Engineer: What is the target, and what are we starting from?

Analyst: The target is a DUF2442 domain-containing protein from Bacteria, and the binder is a nanobody.

Target sequence: MYIMDGIVYAGEPTESLEITKVKPLDDMIMLITFSNGETKLFDATILTGPVYEPLKDDKIFKNPVIEYGVITWNNGNIDCSPEYSYKNSYDYPEVSSF

Starting binder sequence: QVQLQESGGGSVQAGGSLTLSCAASGYTSSIRIMGWFRQAPGKENEGVAAIDVIFGDTTYADSVKGRFTISRDNAKDTVYLRMNSLKPEDTAIYYCASKSYDSSLGELVKYWGQGTQVTVSS

Every structure and every binding outcome here is computed from a modelled interface; none of it is measured.

Engineer: The starting design is our first template. Take Lys110Leu, in the binder's CDR3: keep or toss, binding-wise?

Analyst: Toss; predicted binding worsens, and the template stays as it is. Numbering, by the way, simply counts along each chain as shown. In the template, Lys110 packs against the target's Phe98. With Leu110 the model settles on no dependable placement, so the fate of that contact is unknown. Leucine is greasy enough to sit beside a phenylalanine, so lost positive charge may be the problem, but the contacts don't settle it.

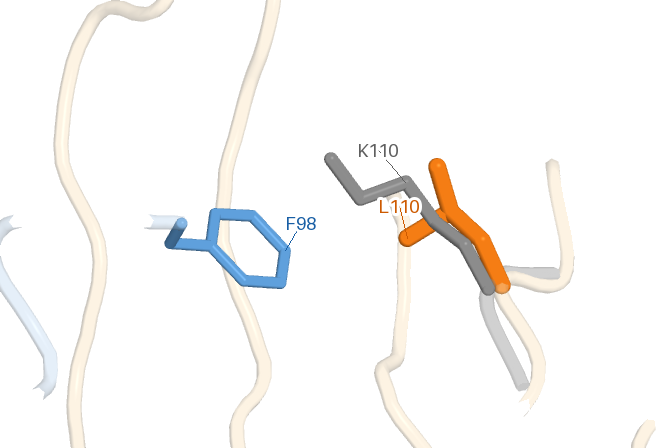
Close-up of Lys110Leu, with the old side chain in gray, the new one in orange and the target's Phe98 in blue. Only one of the repeated predictions is pictured each time, with dashes for its possible hydrogen bonds; the text counts only contacts that most of the models share.

Engineer: Next, a pair: Ile33Ser in CDR1 with Asp52Asn in CDR2. Would you expect it to destabilise the binder–target complex?

Analyst: Yes, the complex is likely destabilised, and by a large margin. The template is unchanged. Ile33 packs on the target's Pro93, Val95 and Phe98, while Asp52 hydrogen-bonds to and packs on its Tyr92. The variant has no pose worth trusting, so neither new side chain can be assigned contacts. Small, polar serine is probably a poor stand-in for isoleucine on that greasy surface, but the trial doesn't separate the two swaps.

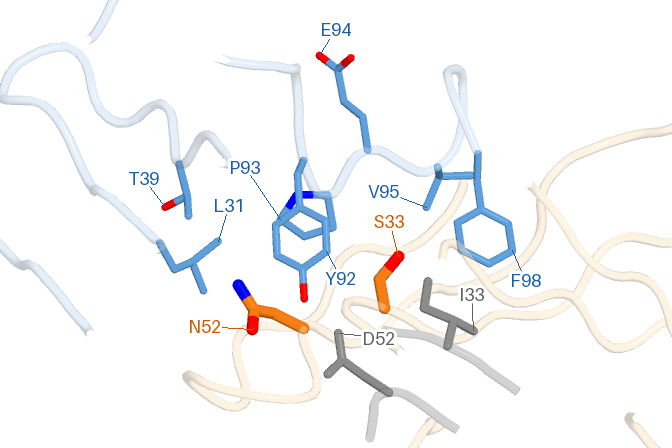
Close-up of Ile33Ser and Asp52Asn, with the target's Leu31, Thr39, Tyr92, Pro93, Glu94, Val95 and Phe98.

Engineer: So if I introduce Asp57Tyr, in CDR2, does binding go down?

Analyst: Yes, it is predicted to drop sharply, and the template stands. Asp57 only grazes the target's Val95, so there is little contact to lose. The variant's modelled position is too uncertain to read. As a single swap, though, it does pin the drop on this position. Tyrosine is much larger than aspartate and uncharged, and its bulk may not fit here.

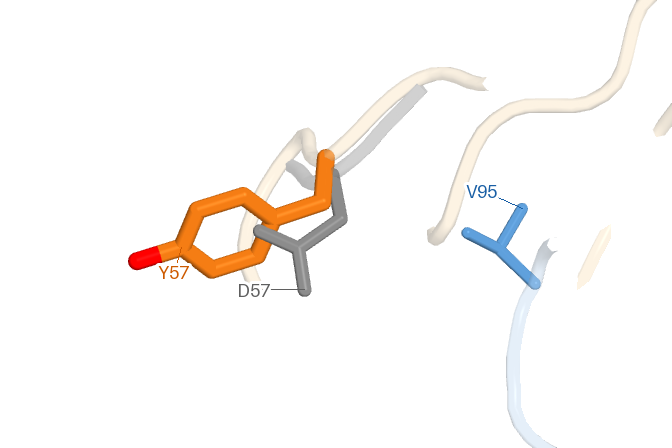
Close-up of Asp57Tyr near the target's Val95, with the variant laid onto the earlier design's pose.

Engineer: Would Arg32Val in CDR1, together with Ser98Met in CDR3, disrupt binding to the target?

Analyst: No, predicted binding looks undisturbed. It is a tie, so neither swap is carried forward. Arg32 packs on the target's Leu41 and Tyr92; Val32 keeps Tyr92 and exchanges Leu41 for Pro93. Residue 98 grazes the target's Phe98 both as serine and as methionine. Elsewhere, the binder's Lys99 picks up packing on Pro93, while its Tyr27 loses both its hydrogen bond to and its packing on the target's Asp27. The charge of Arg32 seems to matter little, since greasy valine serves about as well.

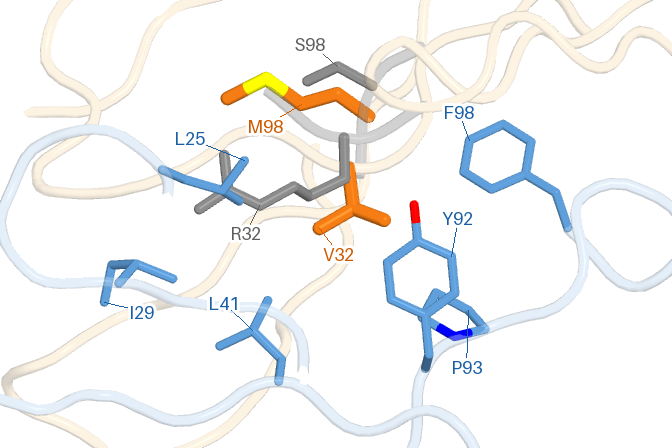
Close-up of Arg32Val and Ser98Met, with the target's Leu25, Ile29, Leu41, Tyr92, Pro93 and Phe98.

Engineer: True or false: the variant with Ile33Val in CDR1, Ile54Tyr in CDR2 and Ser103Asn in CDR3 would outperform the template in binding the target.

Analyst: False; it is predicted to underperform badly, and the template holds. Ile33 lies on the target's Pro93, Val95 and Phe98, Ile54 packs on its Lys23 and Leu25, and Ser103 has only a glancing touch on its Asp43. No reliable arrangement emerges for the variant. Tyr54 is the biggest change in size and polarity, which makes it a suspect, but the three swaps arrive together and the blame can't be divided.

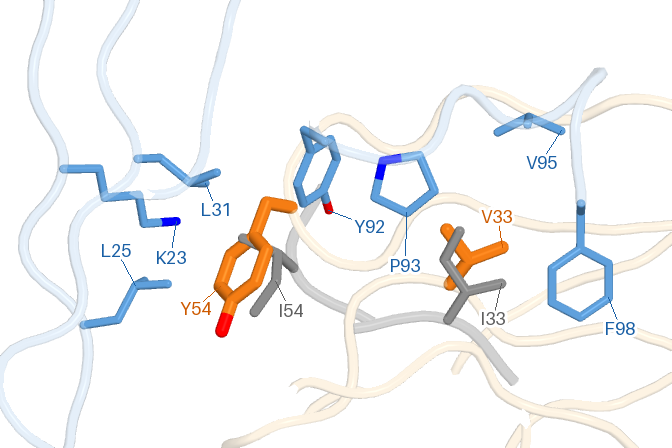
Close-up of Ile33Val and Ile54Tyr, with the target's Lys23, Leu25, Leu31, Tyr92, Pro93, Val95 and Phe98.

Engineer: If we swap in the Ser103Arg variant, again in CDR3, does the binder hold onto the target any differently?

Analyst: Yes, it is predicted to hold on better, so Arg103 joins the template. Ser103 merely grazes the target's Asp43. Arg103 packs on that aspartate, forms a salt bridge with it, and uses its side chain to hydrogen-bond to the backbone of Asp27. The likely reason is charge: a long, positive side chain now meets a negative one. This is a single swap, so the predicted gain belongs to it.

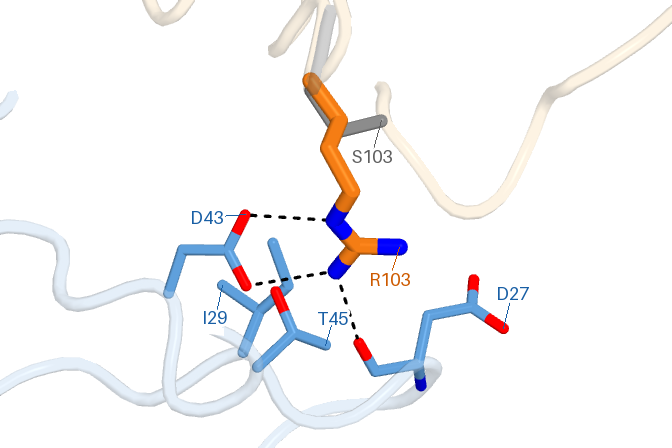
Close-up of Ser103Arg, with the target's Asp27, Ile29, Asp43 and Thr45.

Engineer: With Arg103 in place, consider Ser29Leu in CDR1 plus Ile54Gln in CDR2: keep or toss, binding-wise?

Analyst: Toss; predicted binding worsens, and the template is kept. Ser29 hydrogen-bonds to the target's Asp27, whereas Leu29 packs on the neighbouring Asp26. Ile54 packs on Lys23 and Leu25; Gln54 has only light touches on those two, Leu31 and Tyr92. Arg103 gains a salt bridge with Asp27, yet the prediction still falls. Polar glutamine probably packs less well than isoleucine, though Leu29 may share the blame.

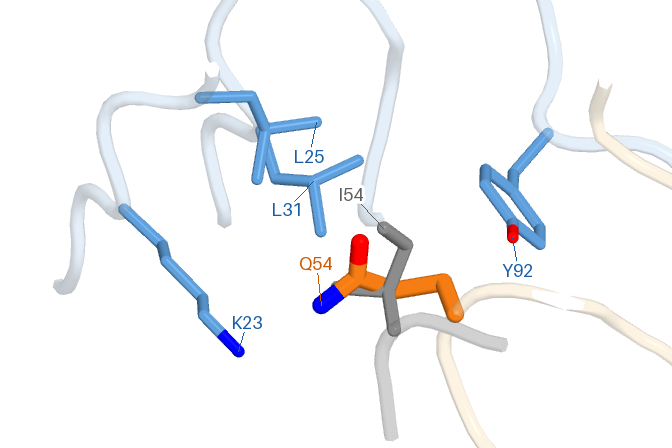
Close-up of Ile54Gln, with the target's Lys23, Leu25, Leu31 and Tyr92.

Engineer: Would you expect Gly35Ala in CDR1 with Phe55Trp in CDR2 to destabilise the binder–target complex?

Analyst: Yes, the complex is likely destabilised, so the template doesn't move. Ala35 packs on the target's Phe98, which Gly35 only brushes. Phe55 packs on Leu31 and Tyr92; Trp55 keeps Leu31, loses Tyr92 and lies against Lys21 and Lys23 instead. The binder's Ile54 also gains packing on Leu31. The larger tryptophan may be giving up a useful aromatic neighbour in Tyr92, but the pair leaves that unproven.

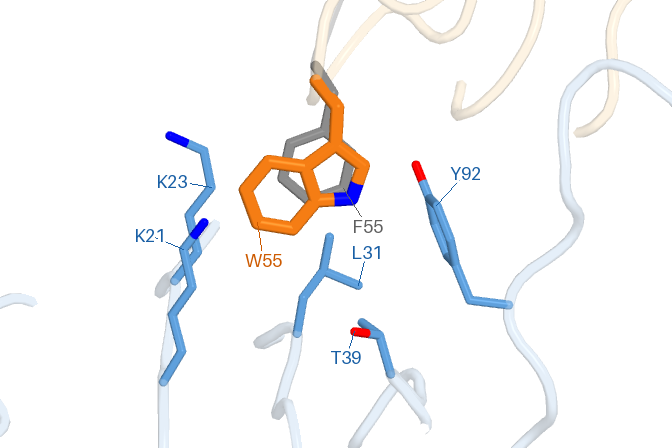
Close-up of Phe55Trp, with the target's Lys21, Lys23, Leu31, Thr39 and Tyr92.

Engineer: So if I introduce Arg32Lys in CDR1, Thr59Leu in CDR2 and Gly106Met in CDR3, does binding go down?

Analyst: Yes, it is predicted to drop, and the template remains. Lys32 still packs on the target's Leu41 and Tyr92, and Leu59 still packs on Val95 and Ser96. The change is at 106, where glycine's backbone hydrogen bond to Tyr90 gives way to packing by methionine on the same residue. There are gains too: Ile33 on Glu94, Ala50 on Val95, and a hydrogen bond from the Lys110 side chain to the backbone of Phe98. Losing the polar contact at 106 is a plausible cause, but not an isolated one.

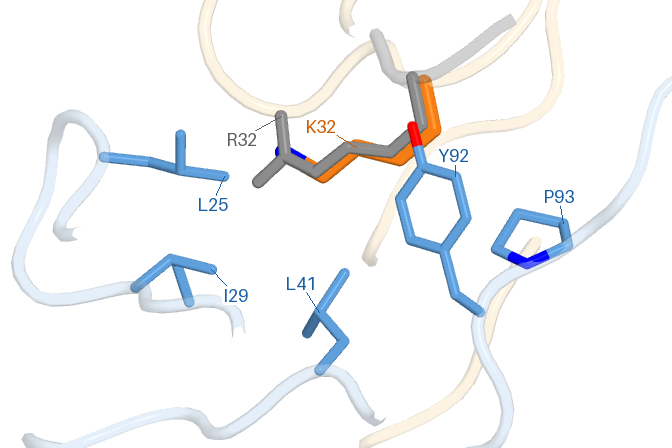
Close-up of Arg32Lys, with the target's Leu25, Ile29, Leu41, Tyr92 and Pro93.

Engineer: Would Ile33Ala in CDR1, with Asp52Asn and Phe55Ile in CDR2, disrupt binding to the target?

Analyst: Yes, binding is predicted to be badly disrupted, and the template carries on unchanged. Ile33 covers the target's Pro93, Val95 and Phe98; Asp52 hydrogen-bonds to and packs on Tyr92; Phe55 packs on Leu31 and Tyr92. The model can't place the variant with any assurance. Alanine is smaller than isoleucine and would offer less greasy surface, a possible contributor among three.

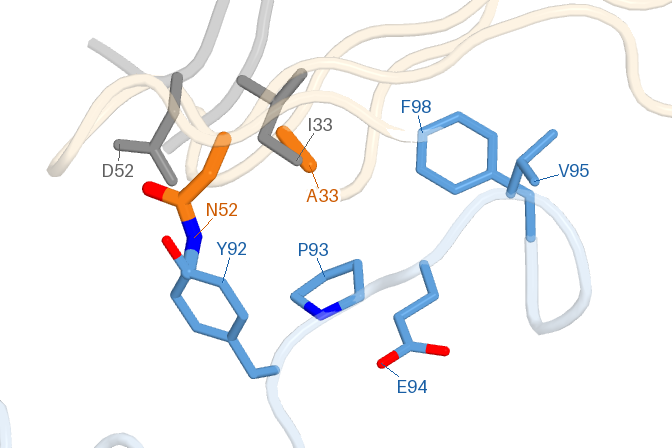
Close-up of Ile33Ala and Asp52Asn, with the target's Tyr92, Pro93, Glu94, Val95 and Phe98.

Engineer: True or false: the variant with Ile33Trp and Gly35Ser in CDR1 and Ala50Arg in CDR2 would outperform the template in binding the target.

Analyst: False; it is predicted to fall far short, and the template stays. Ile33 packs on the target's Pro93, Val95 and Phe98. Trp33 keeps only Pro93 of those, adding Tyr92 and Glu94. Residue 35 still just skims Phe98. Arg50 stays packed on Phe98 and hydrogen-bonds through its side chain to the backbones of Glu94 and Ser97. Ile54 also gains Leu31, but Thr59 loses Val95 and Ser96, and Ala97 loses Phe98. Bulky side chains at 33 and 50 may be crowding out those neighbours; the new hydrogen bonds don't rescue the prediction.

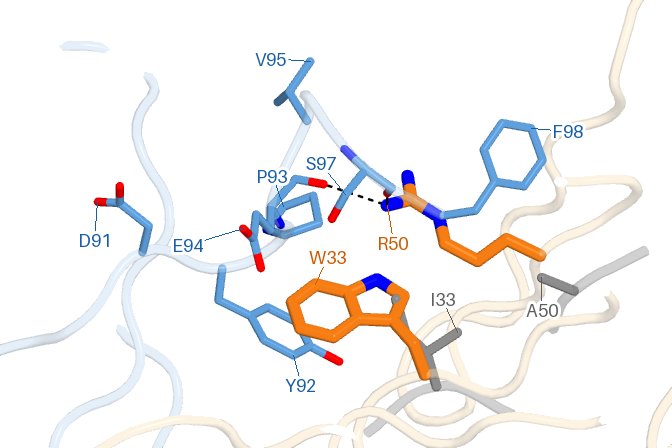
Close-up of Ile33Trp and Ala50Arg, with the target's Asp91, Tyr92, Pro93, Glu94, Val95, Ser97 and Phe98.

Engineer: If we swap in the Arg32Val variant on its own, does the binder hold onto the target any differently?

Analyst: Not really; the prediction is about the same as before, and the template keeps Arg32. As in the earlier pairing with Ser98Met, Val32 packs on the target's Tyr92 and Pro93, where Arg32 packs on Leu41 and Tyr92. This time Ile54 loses its packing on Lys23 and Leu25, yet the outcome is level. The evidence now points the same way twice: a positive charge at 32 isn't essential to the prediction.

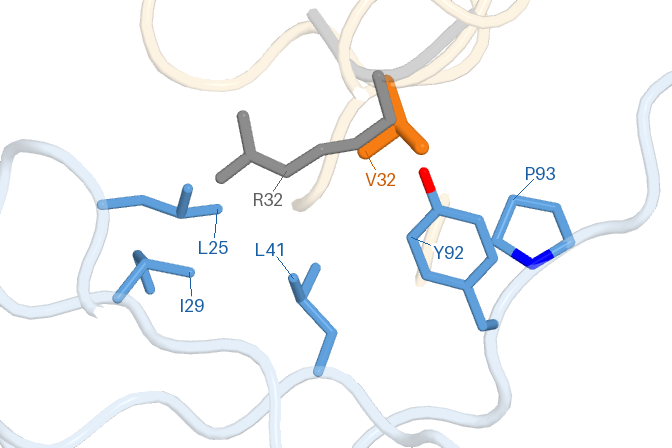
Close-up of Arg32Val, with the target's Leu25, Ile29, Leu41, Tyr92 and Pro93.

Engineer: Gly35Phe in CDR1 with Tyr101Trp in CDR3: keep or toss, binding-wise?

Analyst: Keep; predicted binding improves, and both swaps enter the template. Gly35 only brushes the target's Phe98, while Phe35 packs on it. Tyr101 packs on Ile29, Leu41, Asp43 and Tyr90 and hydrogen-bonds to Asp43. Trp101 keeps Ile29, Leu41 and Tyr90 but gives up Asp43 altogether. Around them, Ser29 gains Asp26, Ile54 gains Leu31 and Phe55 gains Thr39, while Arg32 loses Leu41, and Ile33 and Ala97 lose Phe98. Added aromatic surface is the likely theme, but the pair doesn't show which swap matters more.

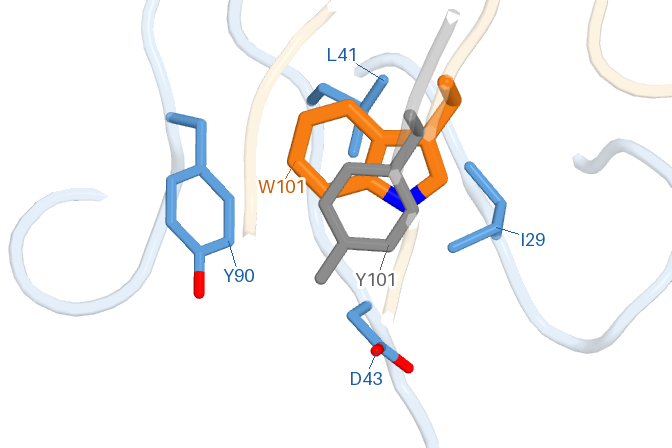
Close-up of Tyr101Trp, with the target's Ile29, Leu41, Asp43 and Tyr90.

Engineer: Would you expect Tyr27Lys, in CDR1, to destabilise the binder–target complex?

Analyst: No, complex stability likely stays the same, and Tyr27 remains in the template. Tyr27 hydrogen-bonds to and packs on the target's Asp27, and Lys27 makes no steady contact with the target at all. Opposite charges might suggest an attraction to Asp27, but none shows up in the model. Tyr27's contacts appear to add little to the prediction.

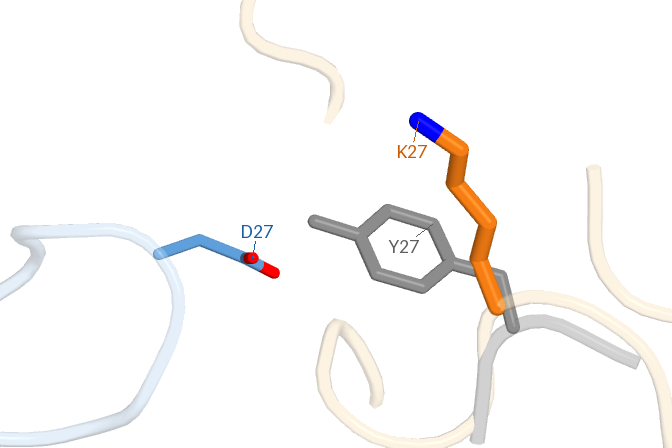
Close-up of Tyr27Lys, with the target's Asp27.

Engineer: So if I introduce Leu108Pro, in CDR3, does binding go down?

Analyst: Yes, it is predicted to drop a long way, so the template keeps Leu108. Both leucine and proline pack on the target's Pro93. Ile33 even gains Glu94, and the Lys99 side chain gains a hydrogen bond to the backbone of Ser97; the one listed loss is Thr59's packing on Ser96. These contacts don't explain so large a fall. Still, the swap is alone, so the prediction clearly disfavors proline here.

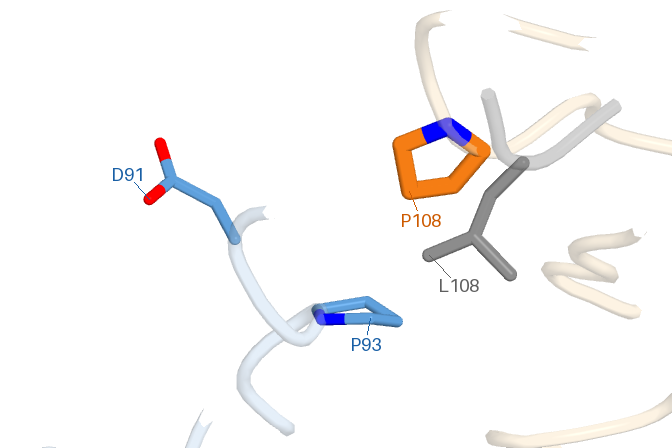
Close-up of Leu108Pro, with the target's Asp91 and Pro93.

Engineer: Would Ala50Trp and Thr58Trp in CDR2, with Arg103Asn in CDR3, disrupt binding to the target?

Analyst: Yes, binding is predicted to be severely disrupted, and the template stands. Ala50 lightly touches the target's Val95 and Phe98, and Thr58 lightly touches Val95. Arg103 does much more: it packs on Asp27 and Asp43, forms a salt bridge with Asp43, and hydrogen-bonds to the backbone of Asp27. The variant yields no trustworthy pose. Neutral asparagine can't form that salt bridge, which probably hurts, but the two tryptophans may also contribute.

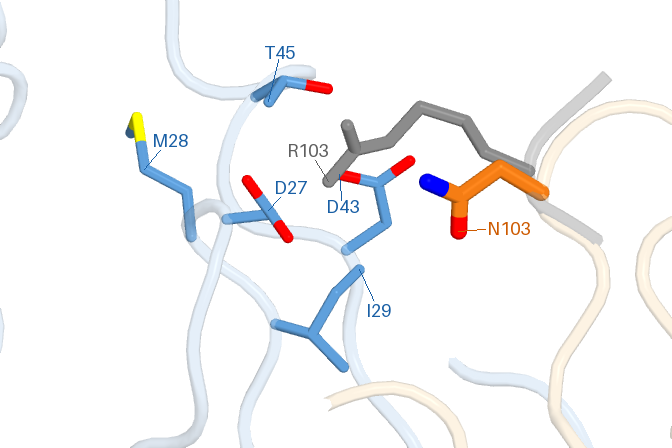
Close-up of Arg103Asn, with the target's Asp27, Met28, Ile29, Asp43 and Thr45.

Engineer: True or false: the variant with Phe55Ile, Thr58Trp and Thr59Phe, all in CDR2, would outperform the template in binding the target.

Analyst: True; it is predicted to outperform it, and all three swaps go into the template. Phe55 packs on the target's Leu31, Thr39 and Tyr92; Ile55 keeps Leu31 and Tyr92. Residue 58 grazes Val95 before and after, and residue 59 packs on Val95, Ser96 and Phe98 either way. Ala50 and Asp52 gain packing on Val95, and the Lys99 side chain gains a hydrogen bond to the backbone of Ser97. More greasy surface around Val95 may help, but the three swaps can't be ranked from this trial.

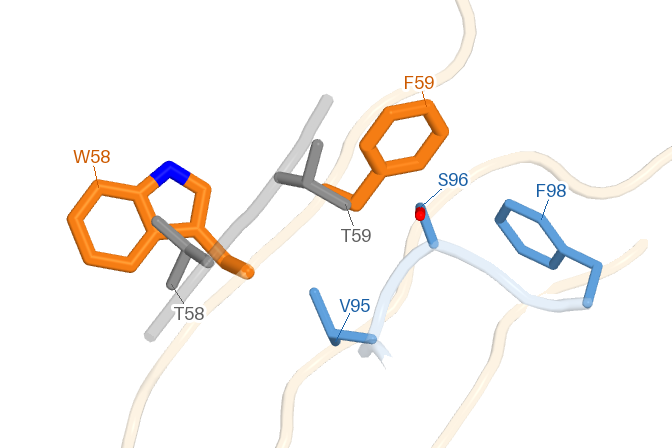
Close-up of Thr59Phe and Thr58Trp, with the target's Val95, Ser96 and Phe98.

Engineer: If we swap in the Phe59Thr variant, undoing one of those three, does the binder hold onto the target any differently?

Analyst: Not really; predicted binding is about the same, and the template keeps Phe59. Phe59 packs on the target's Val95, Ser96 and Phe98. Thr59 retains Val95 and Phe98 but loses Ser96, and Asp52 loses Val95. The previous gain therefore doesn't seem to depend on Phe59. That shifts attention to Ile55 and Trp58, without separating them.

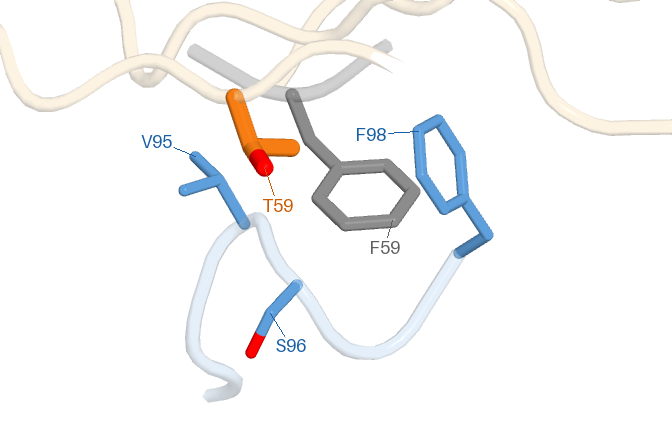
Close-up of Phe59Thr, with the target's Val95, Ser96 and Phe98.

Engineer: Ala50Asp and Trp58Leu in CDR2, plus Arg103His in CDR3: keep or toss, binding-wise?

Analyst: Toss; predicted binding worsens greatly, and the template is unchanged. Ala50 packs on the target's Val95 and Phe98, Trp58 skims Val95, and Arg103 holds its salt bridge with Asp43, its packing on Asp27 and Asp43, and its hydrogen bond to the backbone of Asp27. Again, the model commits to no clear pose. A charged aspartate facing greasy Val95 and Phe98 is a likely liability, and histidine is a shorter, less reliably charged substitute for arginine. The trial can't apportion the damage.

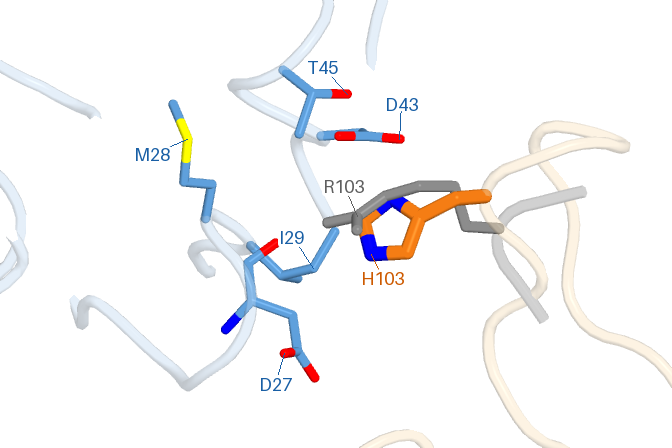
Close-up of Arg103His, with the target's Asp27, Met28, Ile29, Asp43 and Thr45.

Engineer: Which design stands as the overall best, and how does it compare with the start?

Analyst: The current template does. It carries Gly35Phe, Phe55Ile, Thr58Trp, Thr59Phe, Tyr101Trp and Ser103Arg, and is predicted to bind far better than the starting design. Whether it really binds is unknown.

Final binder sequence: QVQLQESGGGSVQAGGSLTLSCAASGYTSSIRIMFWFRQAPGKENEGVAAIDVIIGDWFYADSVKGRFTISRDNAKDTVYLRMNSLKPEDTAIYYCASKSWDRSLGELVKYWGQGTQVTVSS

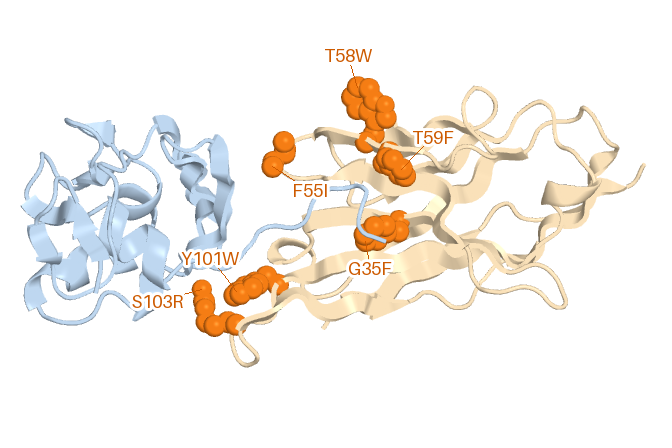
The whole final complex, with the target in pale blue, the binder in pale orange and the side chains that differ from the start as orange spheres.

Engineer: So what does this target want from a binder?

Analyst: The predictions favor a long, positive side chain at 103, reaching the target's Asp27 and Asp43. Arginine there is the clearest lesson, because it improves the prediction alone. Asparagine and histidine appear only in poor combinations. Charge near an aspartate isn't enough in itself, though: Lys27 finds no steady contact.

The target's greasy stretch of Pro93, Val95 and Phe98 favors snug, nonpolar partners. Keep isoleucine at 33; serine, valine, alanine and tryptophan all accompany large predicted losses, though never alone. Keep alanine at 50, where arginine, tryptophan and aspartate fare badly, again in company. Phenylalanine at 35 looks favorable, but its gain is shared with Trp101, which lies on Ile29, Leu41 and Tyr90.

In CDR2, keep Ile54 against Lys23, Leu25 and Leu31, since tyrosine and glutamine appear only in losing combinations. Ile55 and Trp58 belong to a favorable set, but Ile55 also appears in a poor one, so its value depends on its companions or remains unresolved. Asp52, beside Tyr92, is worth keeping; asparagine is tried only alongside changes at 33.

Some positions are forgiving: valine does as well as arginine at 32, lysine as well as tyrosine at 27, and threonine as well as phenylalanine at 59. Others are not. The single swaps advise against tyrosine at 57, proline at 108 and leucine at 110, even where the contacts give little warning.